Scientist: The target is a YugN-like family protein from Bacillales.

Target sequence: MKIENTGFENERVELSRLTDIMEDLGFDLAGQWDYERVTFDRKFETKEGTFYLRLQGYAVEGDIGGSHAIINLMTPLLGKHYYPHGVEYGEGETFPSNIVSTSTSLLKQAKERMDSIK

Starting minibinder: QLSDDEIYREFFRRLEREFRRTGDLRAAKISAYSFLETHPGFDPSKPPKSEEVLREYERAMRRIKRMKERRARQ

In silico complex, binder last:
């Protein structure tokens, strides 16, 4: 599920600052297959299932292997984990209201911290 | 209904096409990644599954790098 209207779409941030902000909010930086892409995942383990809040971005200046990458952010995603197949981020999934509200709150906190360093 | 590898092929074509047209790699990336966002089930954190599609990406990126270097010498 896309989480729209969060102010993240095409937001630019320096990679080290983005990483600090997202890790402080409990996101983990996922592995990457090239020097361009970053993915941050925050896991929710609940009685109703395992869910992930995902924020992705790509380098528009520098690259991920360098010291001065500027990241353009994509639309955040909320997904449900289906064993053993993985996480489903597509449309047609339903989420507990507390997971949606927590995800929105985390994204607002991240956005506020990004804005405070501009 | 495109497969993940078919989405990657279109992404790579779009990235290179936009860079050739504009000379602006940042604008080309924004255009190409906007295309990826039209596919909400697509996961860009995972590589192409086929070696052929991964090699297409690598060739496209080498061509873009060479074009950038030529423009920088002007």
């Amino acid at each position: 599920m896309k989480i729209e209207n969060t102010g993240f779409e095409n937001e630019r941030v320096e990679l080290s600052r983005l990483t600090d902000i997202m890790e402080d909010l409990g996101f983990d930086l996922a592995g990457q297959w090239d020097y361009e892409r970053v993915t941050f995942d925050r896991k929710f383990e609940t009685k109703e299932g395992t869910f992930y809040l995902r924020l992705q971005g790509y380098a528009v200046e520098g690259d991920i292997g360098g010291s001065h990458a500027i990241i353009n952010l994509m639309t955040p995603l909320l997904g449900k984990h289906y064993y053993p197949h993985g996480v489903e981020y597509g449309e047609g999934e339903t989420f507990p209201s507390n997971i949606v509200s927590t995800s929105t709150s985390l994204l607002k906190q991240a956005k506020e911290r990004m804005d405070s360093i501009k | 209904q495109l497969s993940d590898d078919e989405i990657y092929r279109e992404f790579f074509r779009r990235l290179e096409r936009e860079f050739r047209r504009t000379g602006d790699l940042r604008a080309a990336k924004i255009s190409a990644y906007s295309f990826l966002e039209t596919h909400p089930g697509f996961d860009p954190s995972k590589p192409p599954k086929s070696e052929e599609v991964l090699r297409e990406y690598e060739r496209a990126m080498r061509r873009i790098k060479r074009m950038k270097e030529r423009r920088a010498r002007q």

Colleague: Every structure and binding outcome here is predicted by computation, not measured.

Scientist: What does p.Glu37Tyr + p.Lys46Arg do to the binder?

Colleague: It is strongly disfavored by the calculation. Binder Glu37, in helix 2, lies against target Met74 and hydrogen-bonds to target Thr75 and, through its backbone, Lys2. The backbone of binder loop residue Lys46 bonds to target Trp33. The variant has no reliable placement, so neither swap can be singled out.

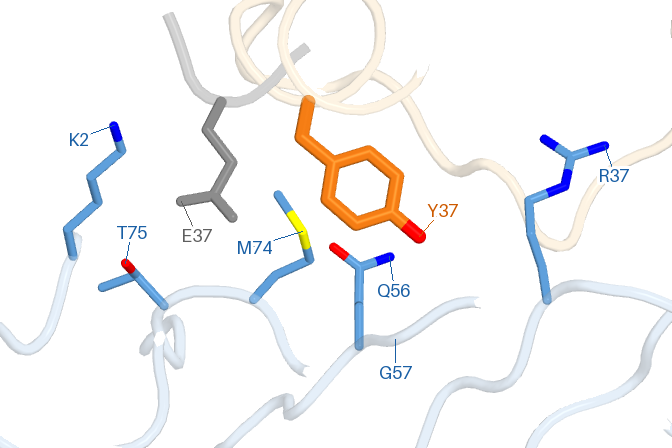
p.Glu37Tyr near target Lys2, Met74 and Thr75, with the old side chain gray, the new one orange and target residues blue. The close-ups each come from a single predicted structure, whose polar contacts are dashed; only those that persist from model to model count as bonds in the text.

Scientist: And p.Arg26Tyr + p.Pro40Ile?

Colleague: The pair is predicted to destabilize the complex. In helix 2, Tyr26 stays against target Arg12 and Val60, trading arginine's salt bridge with target Glu61 for a hydrogen bond to Asn72. In the loop, Ile40 keeps proline's contact with target Glu91 and adds Lys2, Tyr89 and Gly90. These contacts don't explain the setback, though losing proline might loosen the loop.

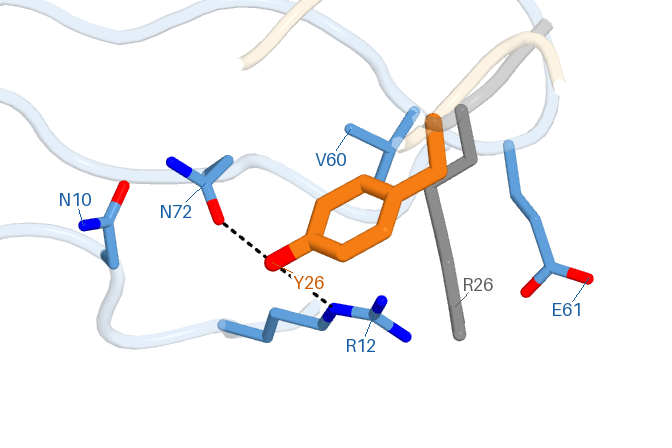
p.Arg26Tyr near target Arg12, Val60, Glu61 and Asn72.

Scientist: What about p.Gly41Ser + p.Asp43Ser in the loop?

Colleague: The calculation disfavors it. Residue 41 only grazes the target either way. Asp43's salt bridge with target Arg54 becomes a neutral hydrogen bond, and binder Tyr33 loses its bonds to target Glu36 and Arg37. Either loss could contribute.

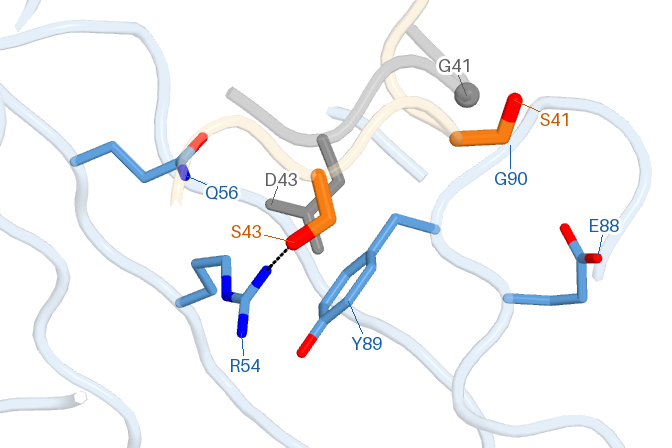
p.Gly41Ser + p.Asp43Ser near target Arg54, Gln56, Tyr89 and Gly90.

Scientist: How does p.Arg26Ile + p.Pro44Phe fare?

Colleague: It is predicted to stabilize the complex and becomes the baseline. Ile26 keeps target Val60, giving up the Glu61 salt bridge but removing a positive charge beside target Arg12. In the loop, Phe44 retains proline's backbone bond to target Trp33 and contact with Gln56, while its ring also reaches target Arg37 and Met74. Binder Lys29 gains a salt bridge with target Glu36. Less repulsion and more buried surface are both plausible causes.

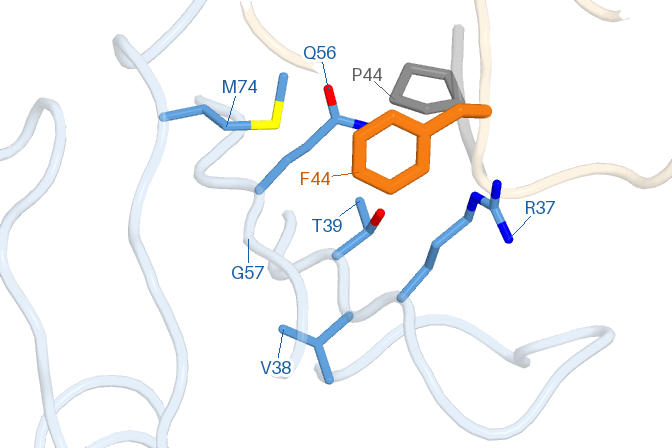
p.Pro44Phe near target Arg37, Gln56 and Met74.

Scientist: What happens with p.Asp43Trp + p.Pro48Leu?

Colleague: The calculation strongly disfavors it. Trp43 forfeits the salt bridge with target Arg54, and loop residue 48 moves from target Trp33 to Arg37. The binder shifts, with its Tyr8 and Phe44 also losing hold of Trp33. Both the charge and the proline may help seat this loop.

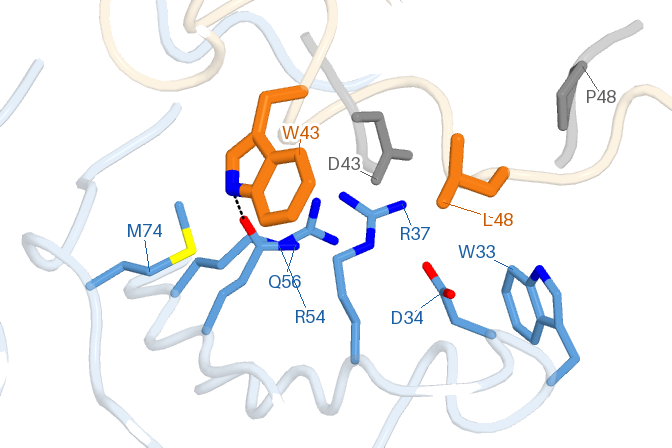
p.Asp43Trp + p.Pro48Leu near target Trp33, Arg37 and Arg54.

Scientist: And p.Lys46Leu alone?

Colleague: Predicted stability is essentially unchanged, so the baseline keeps lysine. The bond to target Trp33 comes from the backbone, which leucine supplies equally well.

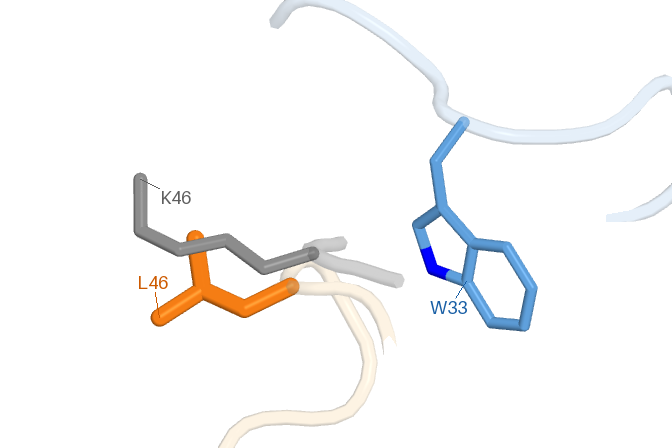
p.Lys46Leu near target Trp33.

Scientist: What does p.Tyr33Met do?

Colleague: It is predicted to destabilize the complex severely. Binder Tyr33, in helix 2, rests against target Tyr58 and Met74 and hydrogen-bonds to target Glu36 and Arg37. With methionine, the binder finds no dependable position. This isolated swap suggests that the site needs the ring, the hydroxyl or both.

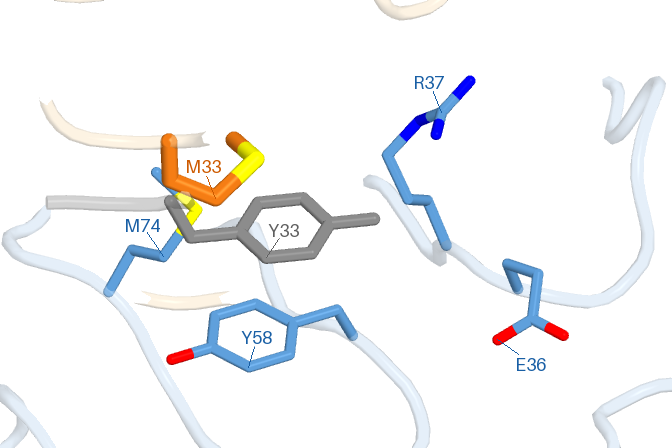
p.Tyr33Met near target Glu36, Arg37, Tyr58 and Met74.

Scientist: How about p.Lys29Glu + p.Glu37Leu?

Colleague: That design is heavily disfavored by the calculation, and its placement is uncertain. Lys29, in helix 2, pairs with target Glu36, lies along Tyr58 and bonds to the backbone of Ala59. Glutamate would put like charges together there. Leu37 would remove a negative charge near target Glu9, but cannot make side-chain hydrogen bonds to Thr75.

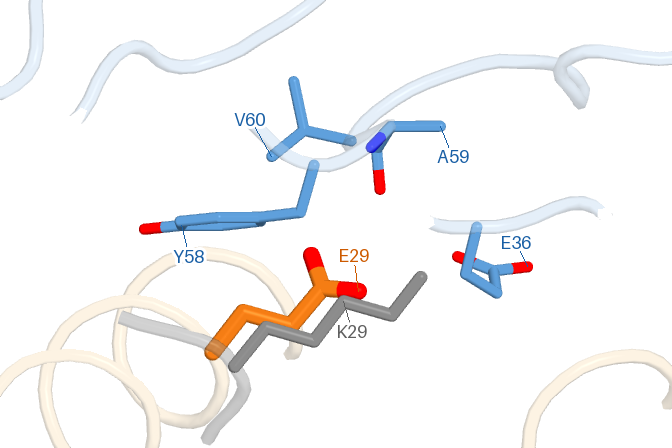
p.Lys29Glu near target Glu36, Tyr58 and Ala59.

Scientist: What of p.Asp5Glu + p.Tyr8Phe, in helix 1?

Colleague: The calculation favors it, and both swaps join the baseline. Residue 5 has no lasting target contact before or after, and Phe8 leans on target Trp33 as tyrosine does. Glutamate generally suits helices better than aspartate, and the tyrosine hydroxyl appears dispensable, but the contacts don't account for the gain.

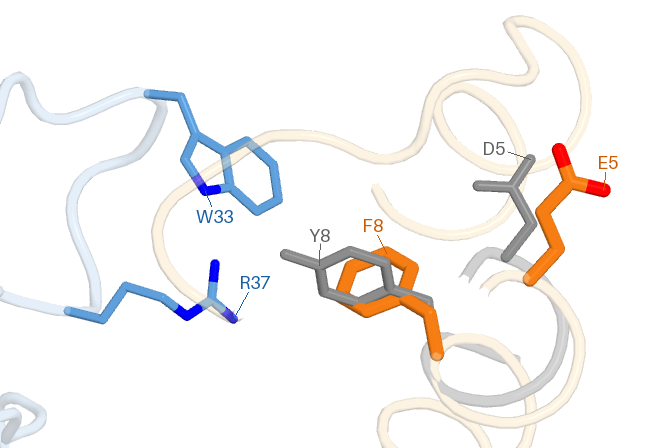
p.Asp5Glu + p.Tyr8Phe with target Trp33 and Arg37.

Scientist: And p.Lys29Glu + p.Asp43Glu?

Colleague: The prediction is a large destabilization, with no trustworthy binding arrangement. Glu43 keeps the charge that pairs with target Arg54, whereas Glu29 reverses the charge facing target Glu36. The reversal is the likelier cause, although it isn't isolated.

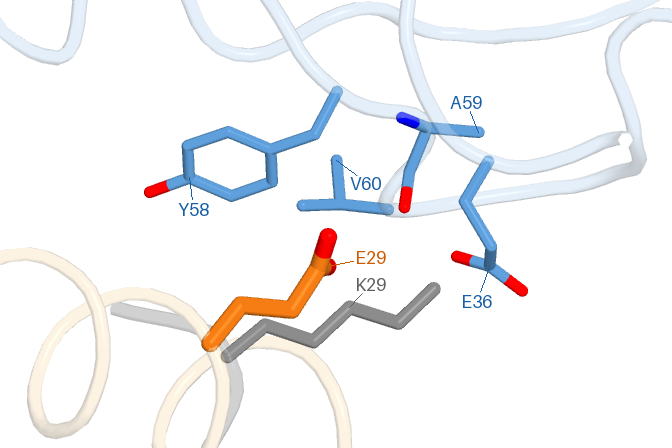
p.Lys29Glu laid onto the earlier design's pose, near target Glu36, Tyr58 and Ala59.

Scientist: What if the swap is just p.Lys29Tyr?

Colleague: It is strongly disfavored by the calculation. Tyrosine hydrogen-bonds to target Glu36 and touches Tyr58 and Val60, but the salt bridge and the bond to the Ala59 backbone disappear. Binder Ile26 also moves from target Val60 to Arg12. Together with the glutamate designs, this suggests position 29 needs lysine's positive charge and reach.

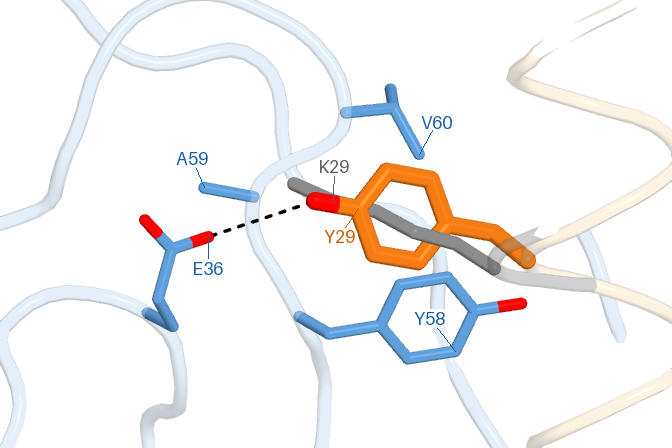
p.Lys29Tyr near target Glu36, Tyr58, Ala59 and Val60.

Scientist: How does p.Asp43Glu + p.Pro48Trp come out?

Colleague: It is predicted to destabilize the complex greatly. Glu43 preserves the salt bridge with target Arg54, but Trp48 loses proline's contact with target Trp33 and finds no steady replacement. The binder shifts, and its Phe8 also leaves Trp33. Both designs replacing Pro48 are displaced, which points to that proline, though each also changes Asp43.

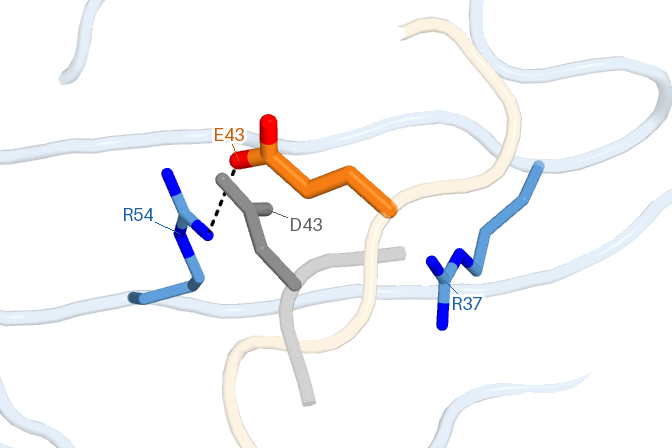
p.Asp43Glu near target Arg37 and Arg54.

Scientist: What about p.Tyr33Thr + p.Tyr57Ile?

Colleague: The calculation disfavors it by a wide margin and cannot place the binder reliably. Threonine is probably too short to span target Arg37, Tyr58 and Met74 as Tyr33 does. In helix 3, Ile57 removes a ring lying against target Trp33 and a hydrogen bond to target Asp34.

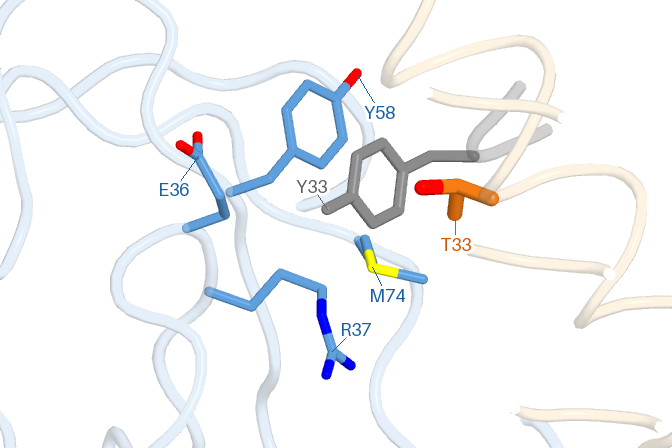
p.Tyr33Thr near target Arg37, Tyr58 and Met74.

Scientist: And p.Tyr33Met + p.Pro47Arg?

Colleague: A severe destabilization is predicted, again without a settled position. Loop residue Pro47 normally sits against target Trp33. Since p.Tyr33Met is so costly alone, this says little about arginine at 47.

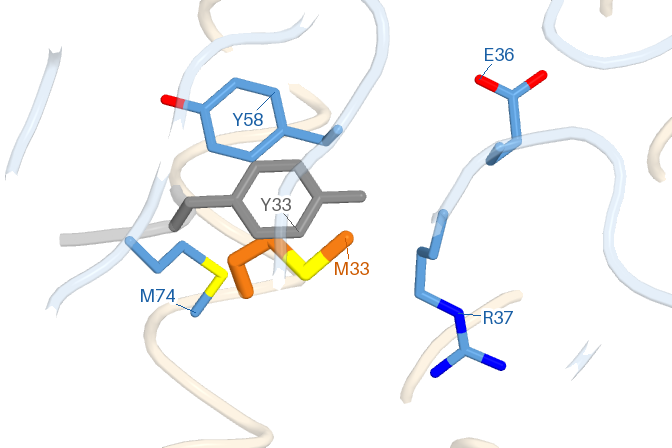
p.Tyr33Met near target Arg37, Tyr58 and Met74.

Scientist: What does p.Ile30Val do?

Colleague: It is favored by the calculation and enters the baseline. In helix 2, both side chains merely brush target Asn10, Arg12, Tyr58 and Asn72. The smaller valine may sit more easily beside this largely polar patch, but the contacts show no clear reason.

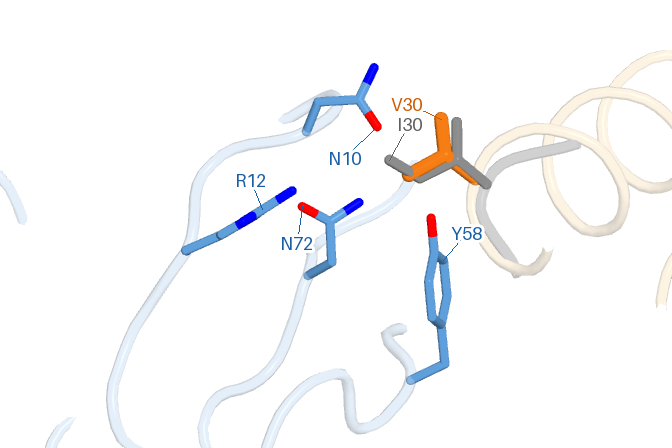
p.Ile30Val near target Asn10, Arg12, Tyr58 and Asn72.

Scientist: How about p.Lys46Tyr + p.Tyr57Trp?

Colleague: The pair is predicted to destabilize the complex sharply. Tyr46 keeps the backbone bond to target Trp33. Trp57 touches target Trp33 and Arg37 but lacks tyrosine's hydrogen bonds to target Asp34 and Arg37. Since position 46 tolerates leucine, the lost hydroxyl at 57 is the likelier explanation, though the swaps aren't separated.

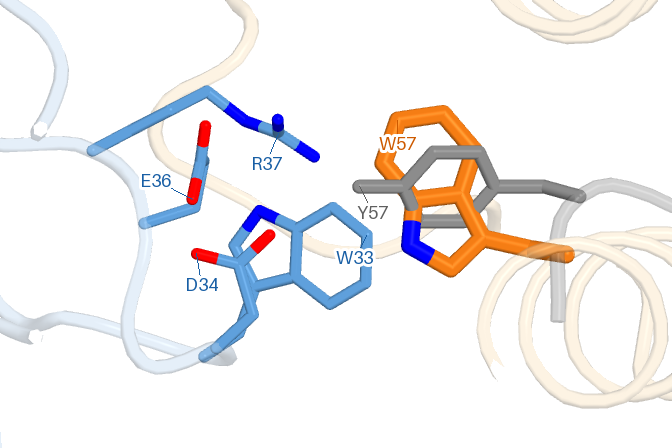
p.Tyr57Trp near target Trp33, Asp34 and Arg37.

Scientist: Which design is best overall?

Colleague: The one carrying p.Asp5Glu + p.Tyr8Phe + p.Arg26Ile + p.Ile30Val + p.Pro44Phe. The calculation strongly favors it over the start and models its interface confidently.

Its sequence: QLSDEEIFREFFRRLEREFRRTGDLIAAKVSAYSFLETHPGFDFSKPPKSEEVLREYERAMRRIKRMKERRARQ

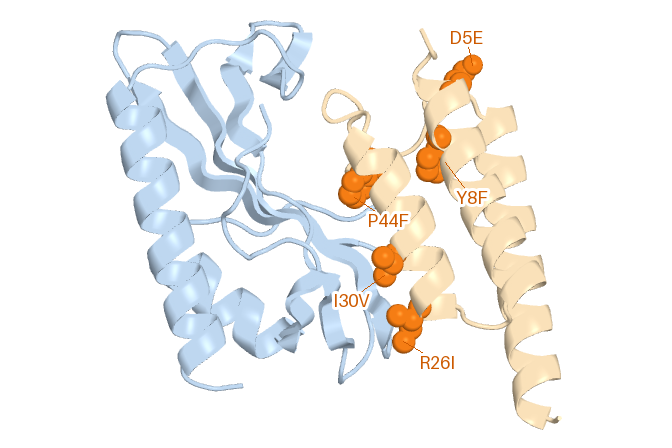
The final complex, with the target pale blue, the binder pale orange and side chains differing from the start as orange spheres.

Scientist: So what does this target want from a binder?

Colleague: The predictions most clearly favor Lys29, a long positive side chain for target Glu36 and the Ala59 backbone, and Tyr33, a hydrogen-bonding ring for target Arg37, Tyr58 and Met74. They also favor valine over isoleucine at binder position 30.

Evidence from paired swaps is less direct. It supports binder Glu37 bonding to target Thr75, Asp43 pairing with target Arg54, nonpolar Ile26 against target Val60, and aromatic Phe44 against target Arg37, Gln56 and Met74. Target Trp33 is surrounded by binder Phe8, Pro47, Pro48, Leu54 and Tyr57, whose hydroxyl appears to serve target Asp34 and Arg37.

The predictions argue against removing or reversing the charge at binder position 29, replacing the tyrosines at 33 and 57, or putting bulky residues in place of Pro48. Extra contact alone is not enough when it costs a well-placed salt bridge or hydrogen bond.